The target was the bacterial ribosomal silencing factor RsfS.

Target sequence: MVDSELLVTRAIQIAHDKKAENVKVLDVSERIQIADYFVICTVQNRRQAQAICSEIDYEMKHSKVPKARIEGFDSGWWILLDYDIVVIHVFHEEARDYYDLESLWADATDITERFASALDAPAAKSDDEANRD

Starting nanobody (VHH), numbered sequentially along the chain: QVQLVESGGGLVQAGASLRLSCAASGSISDSLTSIMGWYRQAPGKQRELVAAILLGWGLTNYADSVKGRFTISRDRAKNMVYLQMNSLKPEDTAVYYCNFLTNEEDGPRDSWGQGTQVTVSS

Folding the sequences together gives this model.
């Protein structure tokens, strides 16, 4: 199942569990036509960035989400996972500080609070889909 | 490495308009992590972001001090980025720099133009 809010929820849980900082969700749907949400987080080193990306990729594959276009994996400076309607940005803190890159989309609506409960829950396989029926 | 050349600066009176141009030589990728922007530096101050555009998305952003007065835009066919500056104020006086940031495999890479002076007299 490909649900944009479920995608966001899983991505931020993984980022949080791997100790990413400054996790944010932005509604970009009114500013660009090809995506609804940006998920943004900040990491301190290349290995952390790559680990988050790999875990998200693994989780989405096992949830039958089509594979993302991934940019920047090798450097770990700015890794982007493009799932079309949801785009996930993993920034090394140096990249964020170098150009204040996070501020480039500061005009987008911050909807992180909509997902606050996901940041308090463990990153576990959801059984909500089976129970909701 | 992309070469960037700014033009369009000058001396104008407060309230006037200027349009800065940034010509890029070489290929500019529309990668999802490519950014072009305008920065400015007044004497004795740190360089600050004025406006930026995420090339792959078309998403634009502006410093608070210029919102509503300045507009960044891109002509993809001509490999140009512009900064339209309206309602200029003396505090906009600075050297304006064009910047191109790319997310290369071995890390971030930026290119800077030489700068163009904008002077706004009262």
């Amino acid at each position: 199942m490909v649900d944009s809010e479920l995608l966001v929820t899983r991505a931020i849980q993984i980022a949080h569990d791997k100790k990413a900082e400054n996790v944010k969700v932005l509604d970009v749907s009114e500013r660009i036509q090809i995506a609804d949400y940006f998920v943004i987080c900040t990491v301190q080193n290349r290995r952390q960035a790559q680990a988050i990306c790999s875990e998200i990729d693994y989780e989405m594959k096992h949830s039958k989400v089509p594979k993302a276009r991934i940019e920047g994996f090798d450097s770990g400076w700015w890794i982007l996972l493009d799932y079309d309607i949801v785009v996930i940005h993993v920034f090394h803190e140096e990249a964020r500080d170098y150009y204040d890159l996070e501020s480039l989309w500061a005009d987008a609506t911050d909807i992180t609070e909509r997902f606050a409960s996901a940041l308090d829950a463990p990153a576990a396989k959801s059984d909500d889909e089976a129970n909701r029926d | 490495q992309v070469q960037l050349v700014e033009s369009g600066g000058g001396l104008v009176q407060a309230g006037a308009s200027l349009r800065l141009s940034c010509a890029a030589s070489g290929s500019i990728s529309d990668s999802l992590t490519s950014i072009m922007g305008w920065y400015r530096q007044a004497p004795g101050k740190q360089r600050e972001l004025v406006a930026a555009i995420l090339l792959g998305w078309g998403l634009t952003n502006y410093a608070d001090s210029v919102k509503g007065r300045f507009t960044i835009s891109r002509d993809r066919a001509k490999n140009m980025v512009y900064l339209q500056m309206n309602s200029l104020k003396p505090e906009d006086t600075a050297v304006y720099y064009c910047n191109f940031l790319t997310n290369e495999e071995d890390g971030p890479r930026d290119s800077w133009g030489q700068g163009t002076q904008v002077t706004v007299s009262s």

All structures and binding effects described here were computed rather than measured and, however plausible, remain predictions.

The first variant combined T33Y in CDR1 with W57L in CDR2 and was predicted to bind worse than the starting nanobody, which remained the reference. T33 had hydrogen-bonded to target E71 and rested against W78 and L80, whereas tyrosine kept only the L80 contact. W57 had covered a hydrophobic patch formed by target I32, F38 and V87, which leucine, probably too small, no longer engaged. Either loss could have contributed.

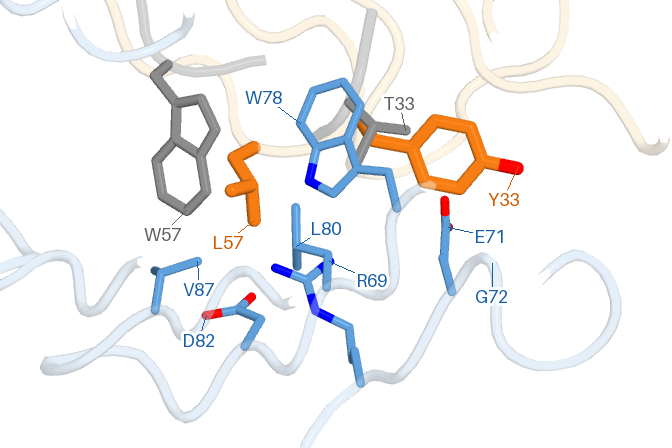
T33Y and W57L near target E71, W78, L80 and V87, with old side chains in gray, new ones in orange and target residues in blue. Only one of the repeated predictions is pictured each time, with dashes for its possible hydrogen bonds; some don't hold up in repeat predictions, and the text doesn't count them.

L54Y, in CDR2, left predicted binding essentially unchanged and was not retained. Tyrosine preserved the leucine's contact with target W105 and added a hydrogen bond to it, while binder L49 reached target L104. These additions brought no net benefit in this background.

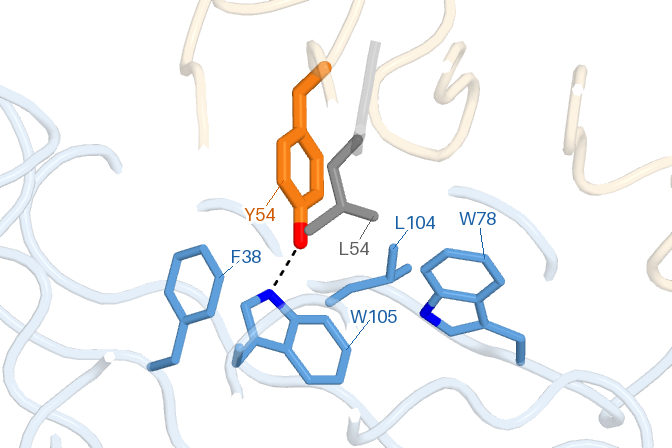
L54Y with target F38, W78, L104 and W105.

The CDR3 pair L101I and G107R performed on a par with the reference in silico and was set aside. Isoleucine lay against target Y99 as leucine had, consistent with similar aliphatic side chains being interchangeable there. Arginine, like glycine, only grazed target S75. New hydrogen bonds from binder Y39 and R47 to the target backbone at Y99 and Y98, respectively, yielded no overall gain.

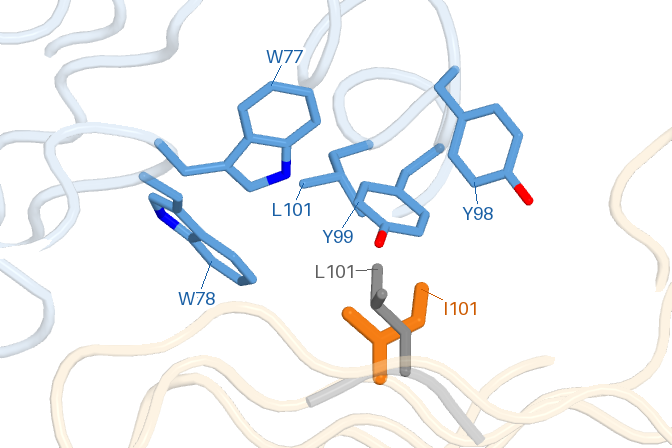
L101I with target W77, W78, Y98, Y99 and L101.

With N103I in CDR3, the modelled interface deteriorated, and the mutation was dropped. Asparagine had both contacted target W78 and hydrogen-bonded to its backbone. Isoleucine spread across target W77, W78 and Y99 but could not supply that bond, and binder T33 also lost its hydrogen bond to target E71. The polar interactions were apparently worth more than the added hydrophobic contact.

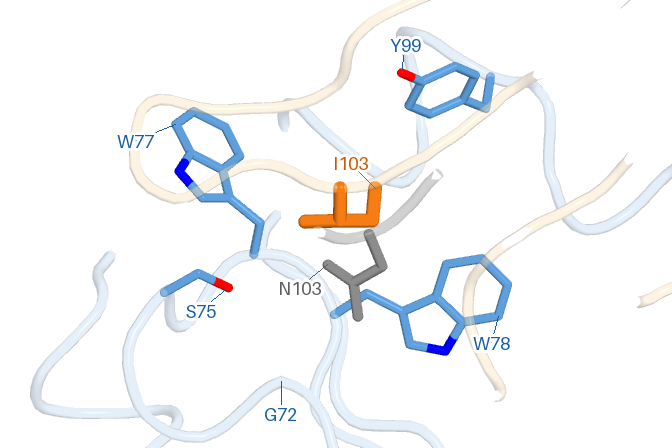
N103I with target G72, S75, W77, W78 and Y99.

A variant carrying L32R in CDR1, L59F in CDR2 and N103L in CDR3 underperformed the reference in silico and was discarded. It could not be placed reliably on the target, so its contacts were unknown. In the reference, L32 had met target E71, L80 and D82, L59 had met target R31, I32 and W105, and N103 had bonded to the target W78 backbone. With all three loops altered, no single mutation could be blamed.

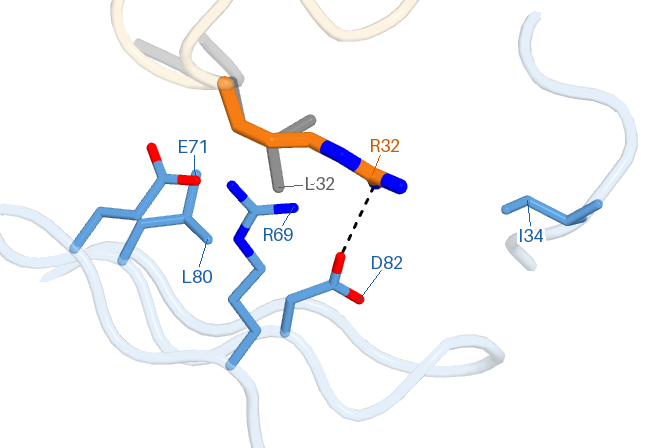
L32R with target I34, R69, E71, L80 and D82.

S31R and T33G, both in CDR1, were predicted to strengthen binding, and this variant became the reference. Arginine lay against target E71, which serine had scarcely reached, placing a positive charge beside the acid. Glycine gave up the threonine's contacts with target W78 and L80 but hydrogen-bonded to E71 through its backbone. Binder L54 also gained contact with target F38. Removing the side chain may have let the loop settle closer to E71, although the two contributions were not separated.

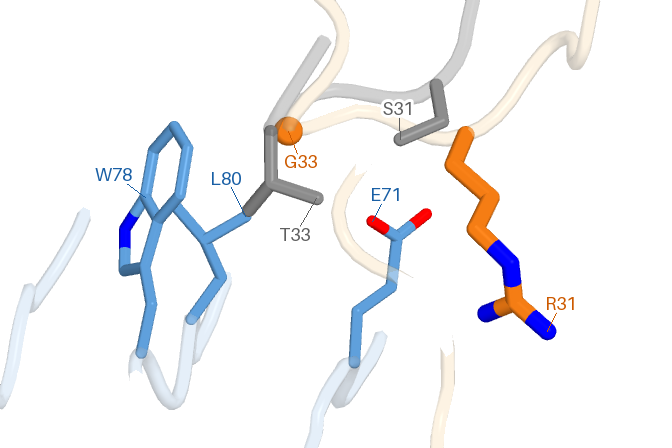
S31R and T33G with target E71, W78 and L80.

Adding W57Y in CDR2 together with D106T and R109Y in CDR3 improved the modelled interface, and all three were carried forward. Tyrosine at 57 lost the tryptophan's contact with target L80 but still covered I32, F38 and V87, and it formed a hydrogen bond to D82. A ring tipped with a hydroxyl plausibly suited this hydrophobic patch with an acidic edge. Position 106 stayed marginal to target S75, and Y109 found no lasting partner, so the contacts pointed to W57Y without isolating it.

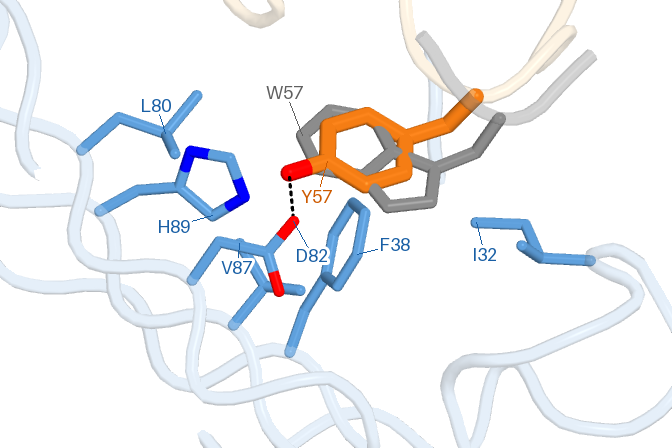
W57Y with target I32, F38, L80, D82, V87 and H89.

L54Y was then paired with G56A, also in CDR2, and the variant outperformed the reference in silico and replaced it. Leucine had touched target F38 and W78; tyrosine contacted F38, H89 and W105 and hydrogen-bonded to H89. Neither glycine nor alanine at 56 engaged the target, while binder P108 gained contact and a backbone hydrogen bond with target Y99. Because L54Y alone had been neutral earlier, the gain may have depended on the intervening mutations or on alanine restricting the loop.

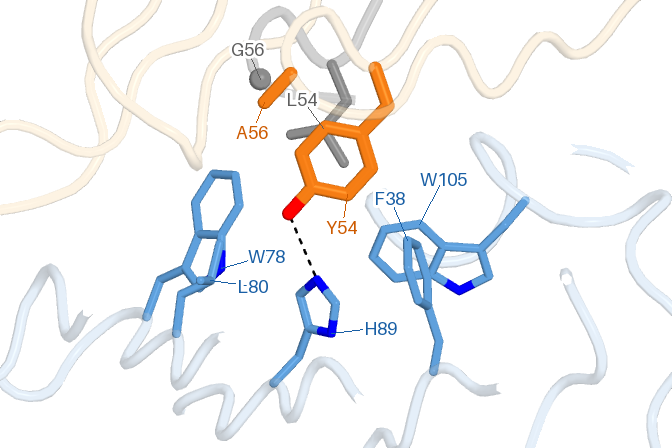
L54Y and G56A with target F38, W78, L80, H89 and W105.

Y57F in CDR2 with G107L in CDR3 was predicted to weaken binding, so the reference stood. Phenylalanine remained on the hydrophobic patch but, lacking the hydroxyl, lost the hydrogen bond to target D82. Leucine at 107 made no persistent contact, and neighbouring P108 came away from target W77 and Y99. A new salt bridge between binder R31 and target E71 did not compensate. The result fitted a useful role for the hydroxyl, though the CDR3 disturbance was an equally possible cause.

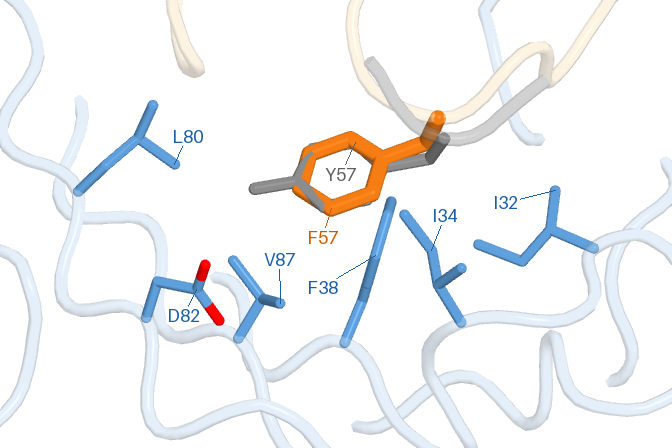
Y57F with target I32, I34, F38, L80, D82 and V87.

The CDR1 mutation S29F was predicted to bind better and was adopted into the reference. Neither serine nor phenylalanine made sustained contact with the target, so local contacts did not explain the result. Elsewhere, binder E105 gained hydrogen bonds to the backbone of target G72 and F73, and binder Y57 shifted from target I32 to I34. An indirect effect on loop conformation was possible.

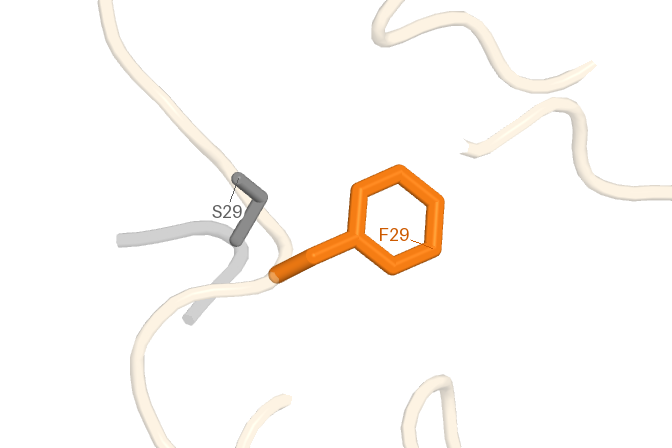
S29F, with no target residue near enough to be drawn.

Combining Y57S and L59G in CDR2 with N103H in CDR3 was predicted to weaken binding sharply, and the variant was rejected. No dependable binding geometry emerged. Y57 and L59 had together covered target I32, I34, F38, V87 and W105, a surface that serine and glycine were presumably too small to bury. The asparagine that bonded to the target W78 backbone was replaced at the same time, leaving the individual costs unresolved.

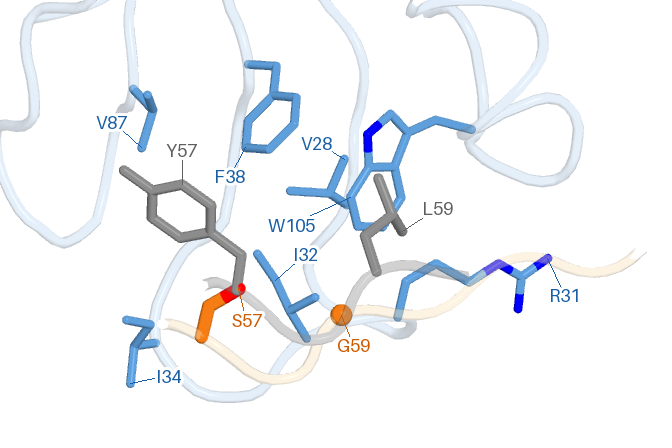
Y57S and L59G with target R31, I32, I34, F38, V87 and W105.

Y54K and Y57R in CDR2, together with E104P in CDR3, fell far below the reference in silico and were not kept. The position of this variant on the target was also uncertain. Both tyrosines had lain against target F38, bonding to H89 and D82 respectively, and flexible, charged side chains were probably poor substitutes on so hydrophobic a surface. E104 had only brushed target G72 and S75, but proline could have distorted its loop.

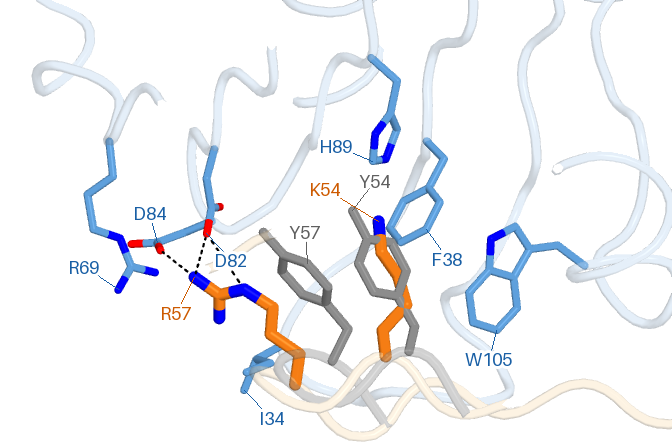
Y54K and Y57R with target I34, F38, D82, H89 and W105.

The CDR3 mutations Y109W and D110T made no appreciable difference to predicted binding, and the reference was unchanged. Both positions had been at the fringe of target Y99; tryptophan now contacted target W77, and threonine contacted Y99. However, binder P108 lost its contact with target W77 and its backbone hydrogen bond to Y99. The loop appeared to have exchanged one set of interactions for another of similar value.

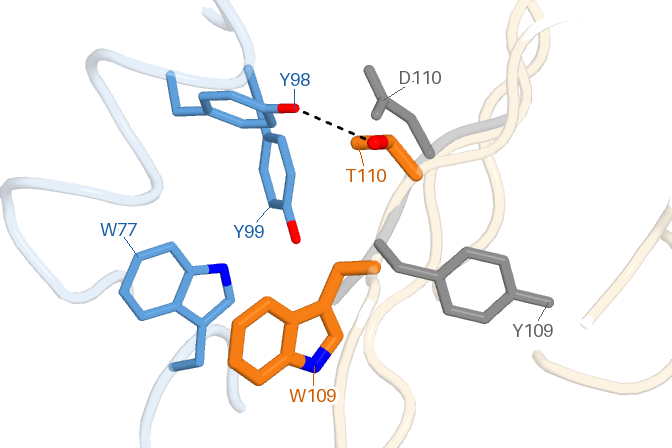
Y109W and D110T with target W77, Y98 and Y99.

The modelled interface deteriorated markedly with N103Y, G107P and D110E, all in CDR3, and none was retained. Tyrosine reached target W77, W78, A95 and Y99 but forfeited the hydrogen bond to the W78 backbone, echoing N103I. Proline at 107 stayed off the target, and glutamate at 110 only skimmed target Y98. More distant interactions also disappeared, including binder R31 with target E71 and the salt bridge from framework K67 to target D107. The bulky ring or the rigid proline may have displaced the nanobody as a whole.

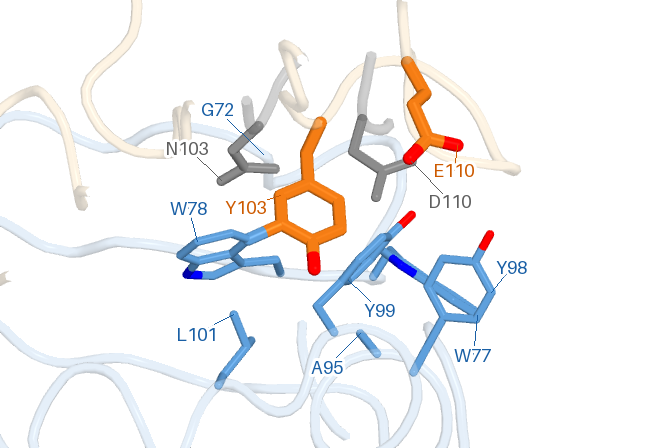
N103Y and D110E with target W77, W78, A95, Y98 and Y99.

R31S and G33T in CDR1 and Y54L in CDR2 restored three starting residues; the variant was predicted to bind worse and was not adopted. Serine hydrogen-bonded to target E71 but could not reproduce the arginine's salt bridge. Threonine regained contact with target W78 and L80 while losing the glycine's backbone bond to E71. Leucine kept target F38, W78 and L104 but lost H89. This supported R31, G33 and Y54 as a group and suggested that their polar interactions mattered.

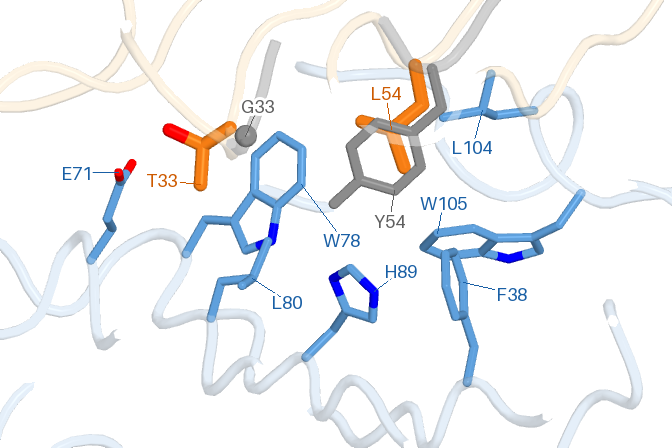
G33T and Y54L with target F38, E71, W78, L80, H89 and L104.

N103S with Y109F, both in CDR3, underperformed in silico, leaving the reference in place. Serine still touched target W78 but hydrogen-bonded to E71 instead of the W78 backbone. Position 109, previously peripheral to target Y99, had no stable contact as phenylalanine. Although the mutations were not separated, polarity alone seemed insufficient at 103, where the length and geometry of the asparagine amide probably mattered.

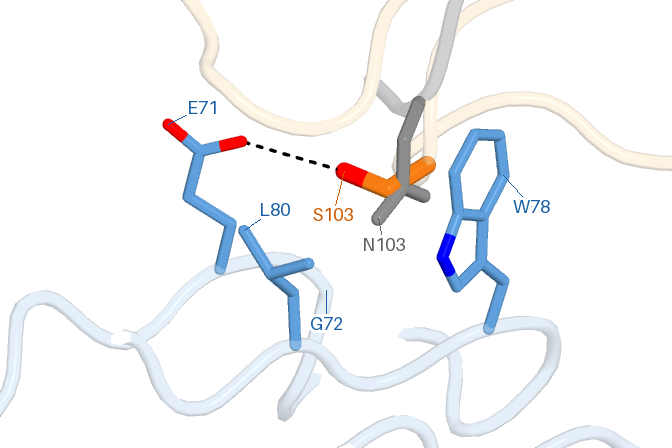
N103S with target E71, G72, W78 and L80.

On its own, L32P in CDR1 was predicted to weaken binding severely and was discarded. Leucine had contacted target R69, E71, L80 and D82 and formed a backbone hydrogen bond to E71. Proline retained contact with only E71 and L80, and the bond was lost. Its missing amide hydrogen, shorter reach and constrained backbone all offered likely explanations.

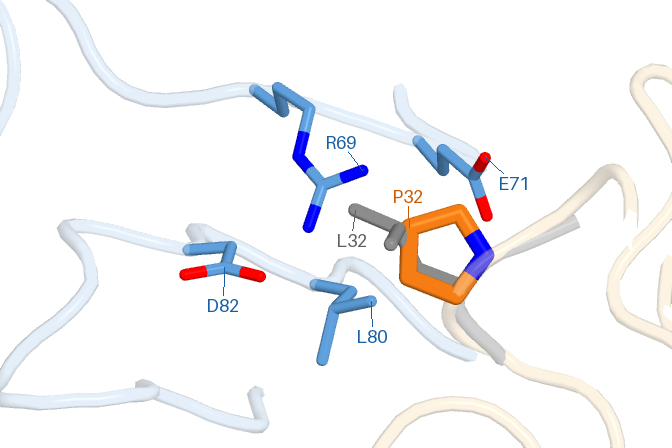
L32P with target R69, E71, L80 and D82.

The variant with R31I in CDR1 and Y54F and Y57V in CDR2 was predicted to bind much worse and was rejected. Isoleucine lost the salt bridge to target E71 and all regular contact. Phenylalanine stayed against target F38, W78 and H89 without the hydrogen bond to H89. Valine touched only target I32 and F38, leaving I34, V87 and D82. Binder E105 also lost its bonds to the backbone of target G72 and F73. Each mutation removed a polar interaction, suggesting that hydrophobic contact alone was inadequate.

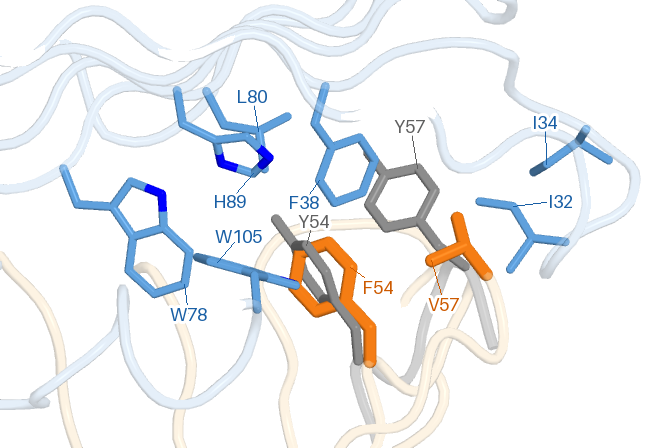
Y54F and Y57V with target I32, I34, F38, W78, H89 and W105.

The best design overall was the reference established by S29F, which also carried S31R, T33G, L54Y, G56A, W57Y, D106T and R109Y. It was predicted to bind far better than the starting nanobody, and its interface was modelled with confidence.

Final sequence: QVQLVESGGGLVQAGASLRLSCAASGSIFDRLGSIMGWYRQAPGKQRELVAAIYLAYGLTNYADSVKGRFTISRDRAKNMVYLQMNSLKPEDTAVYYCNFLTNEETGPYDSWGQGTQVTVSS

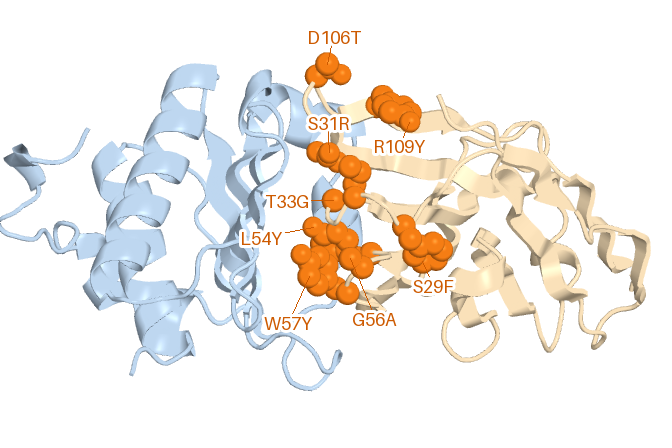
The whole final complex, with the target in pale blue, the binder in pale orange and side chains that differ from the start as orange spheres.

Overall, the predictions favored a binder that covered the hydrophobic face of the RsfS strands while satisfying the polar groups around it. In CDR1, this meant surrounding target E71 with a positive arginine at 31 and backbone hydrogen bonds from leucine at 32 and glycine at 33. In CDR2, it meant tyrosines at 54 and 57, with rings against target F38 and hydrogen bonds to H89 and D82, beside a hydrophobic leucine at 59. In CDR3, asparagine was preferred at 103 for its bond to the target W78 backbone, with an aliphatic residue at 101 against target Y99. Binder I35, N61, K67, E105 and P108 contributed contacts but were never varied. Phenylalanine at 29 helped for reasons the contacts left unclear, and extra contacts at 109 and 110 brought no net gain.

The predictions argued most directly against proline at 32 and against trading the hydrogen bond at 103 for hydrophobic bulk. On evidence from combined mutations, they also disfavored small or charged residues at 57, lysine at 54, a large ring at 33, and removal of the tyrosine hydroxyls in CDR2.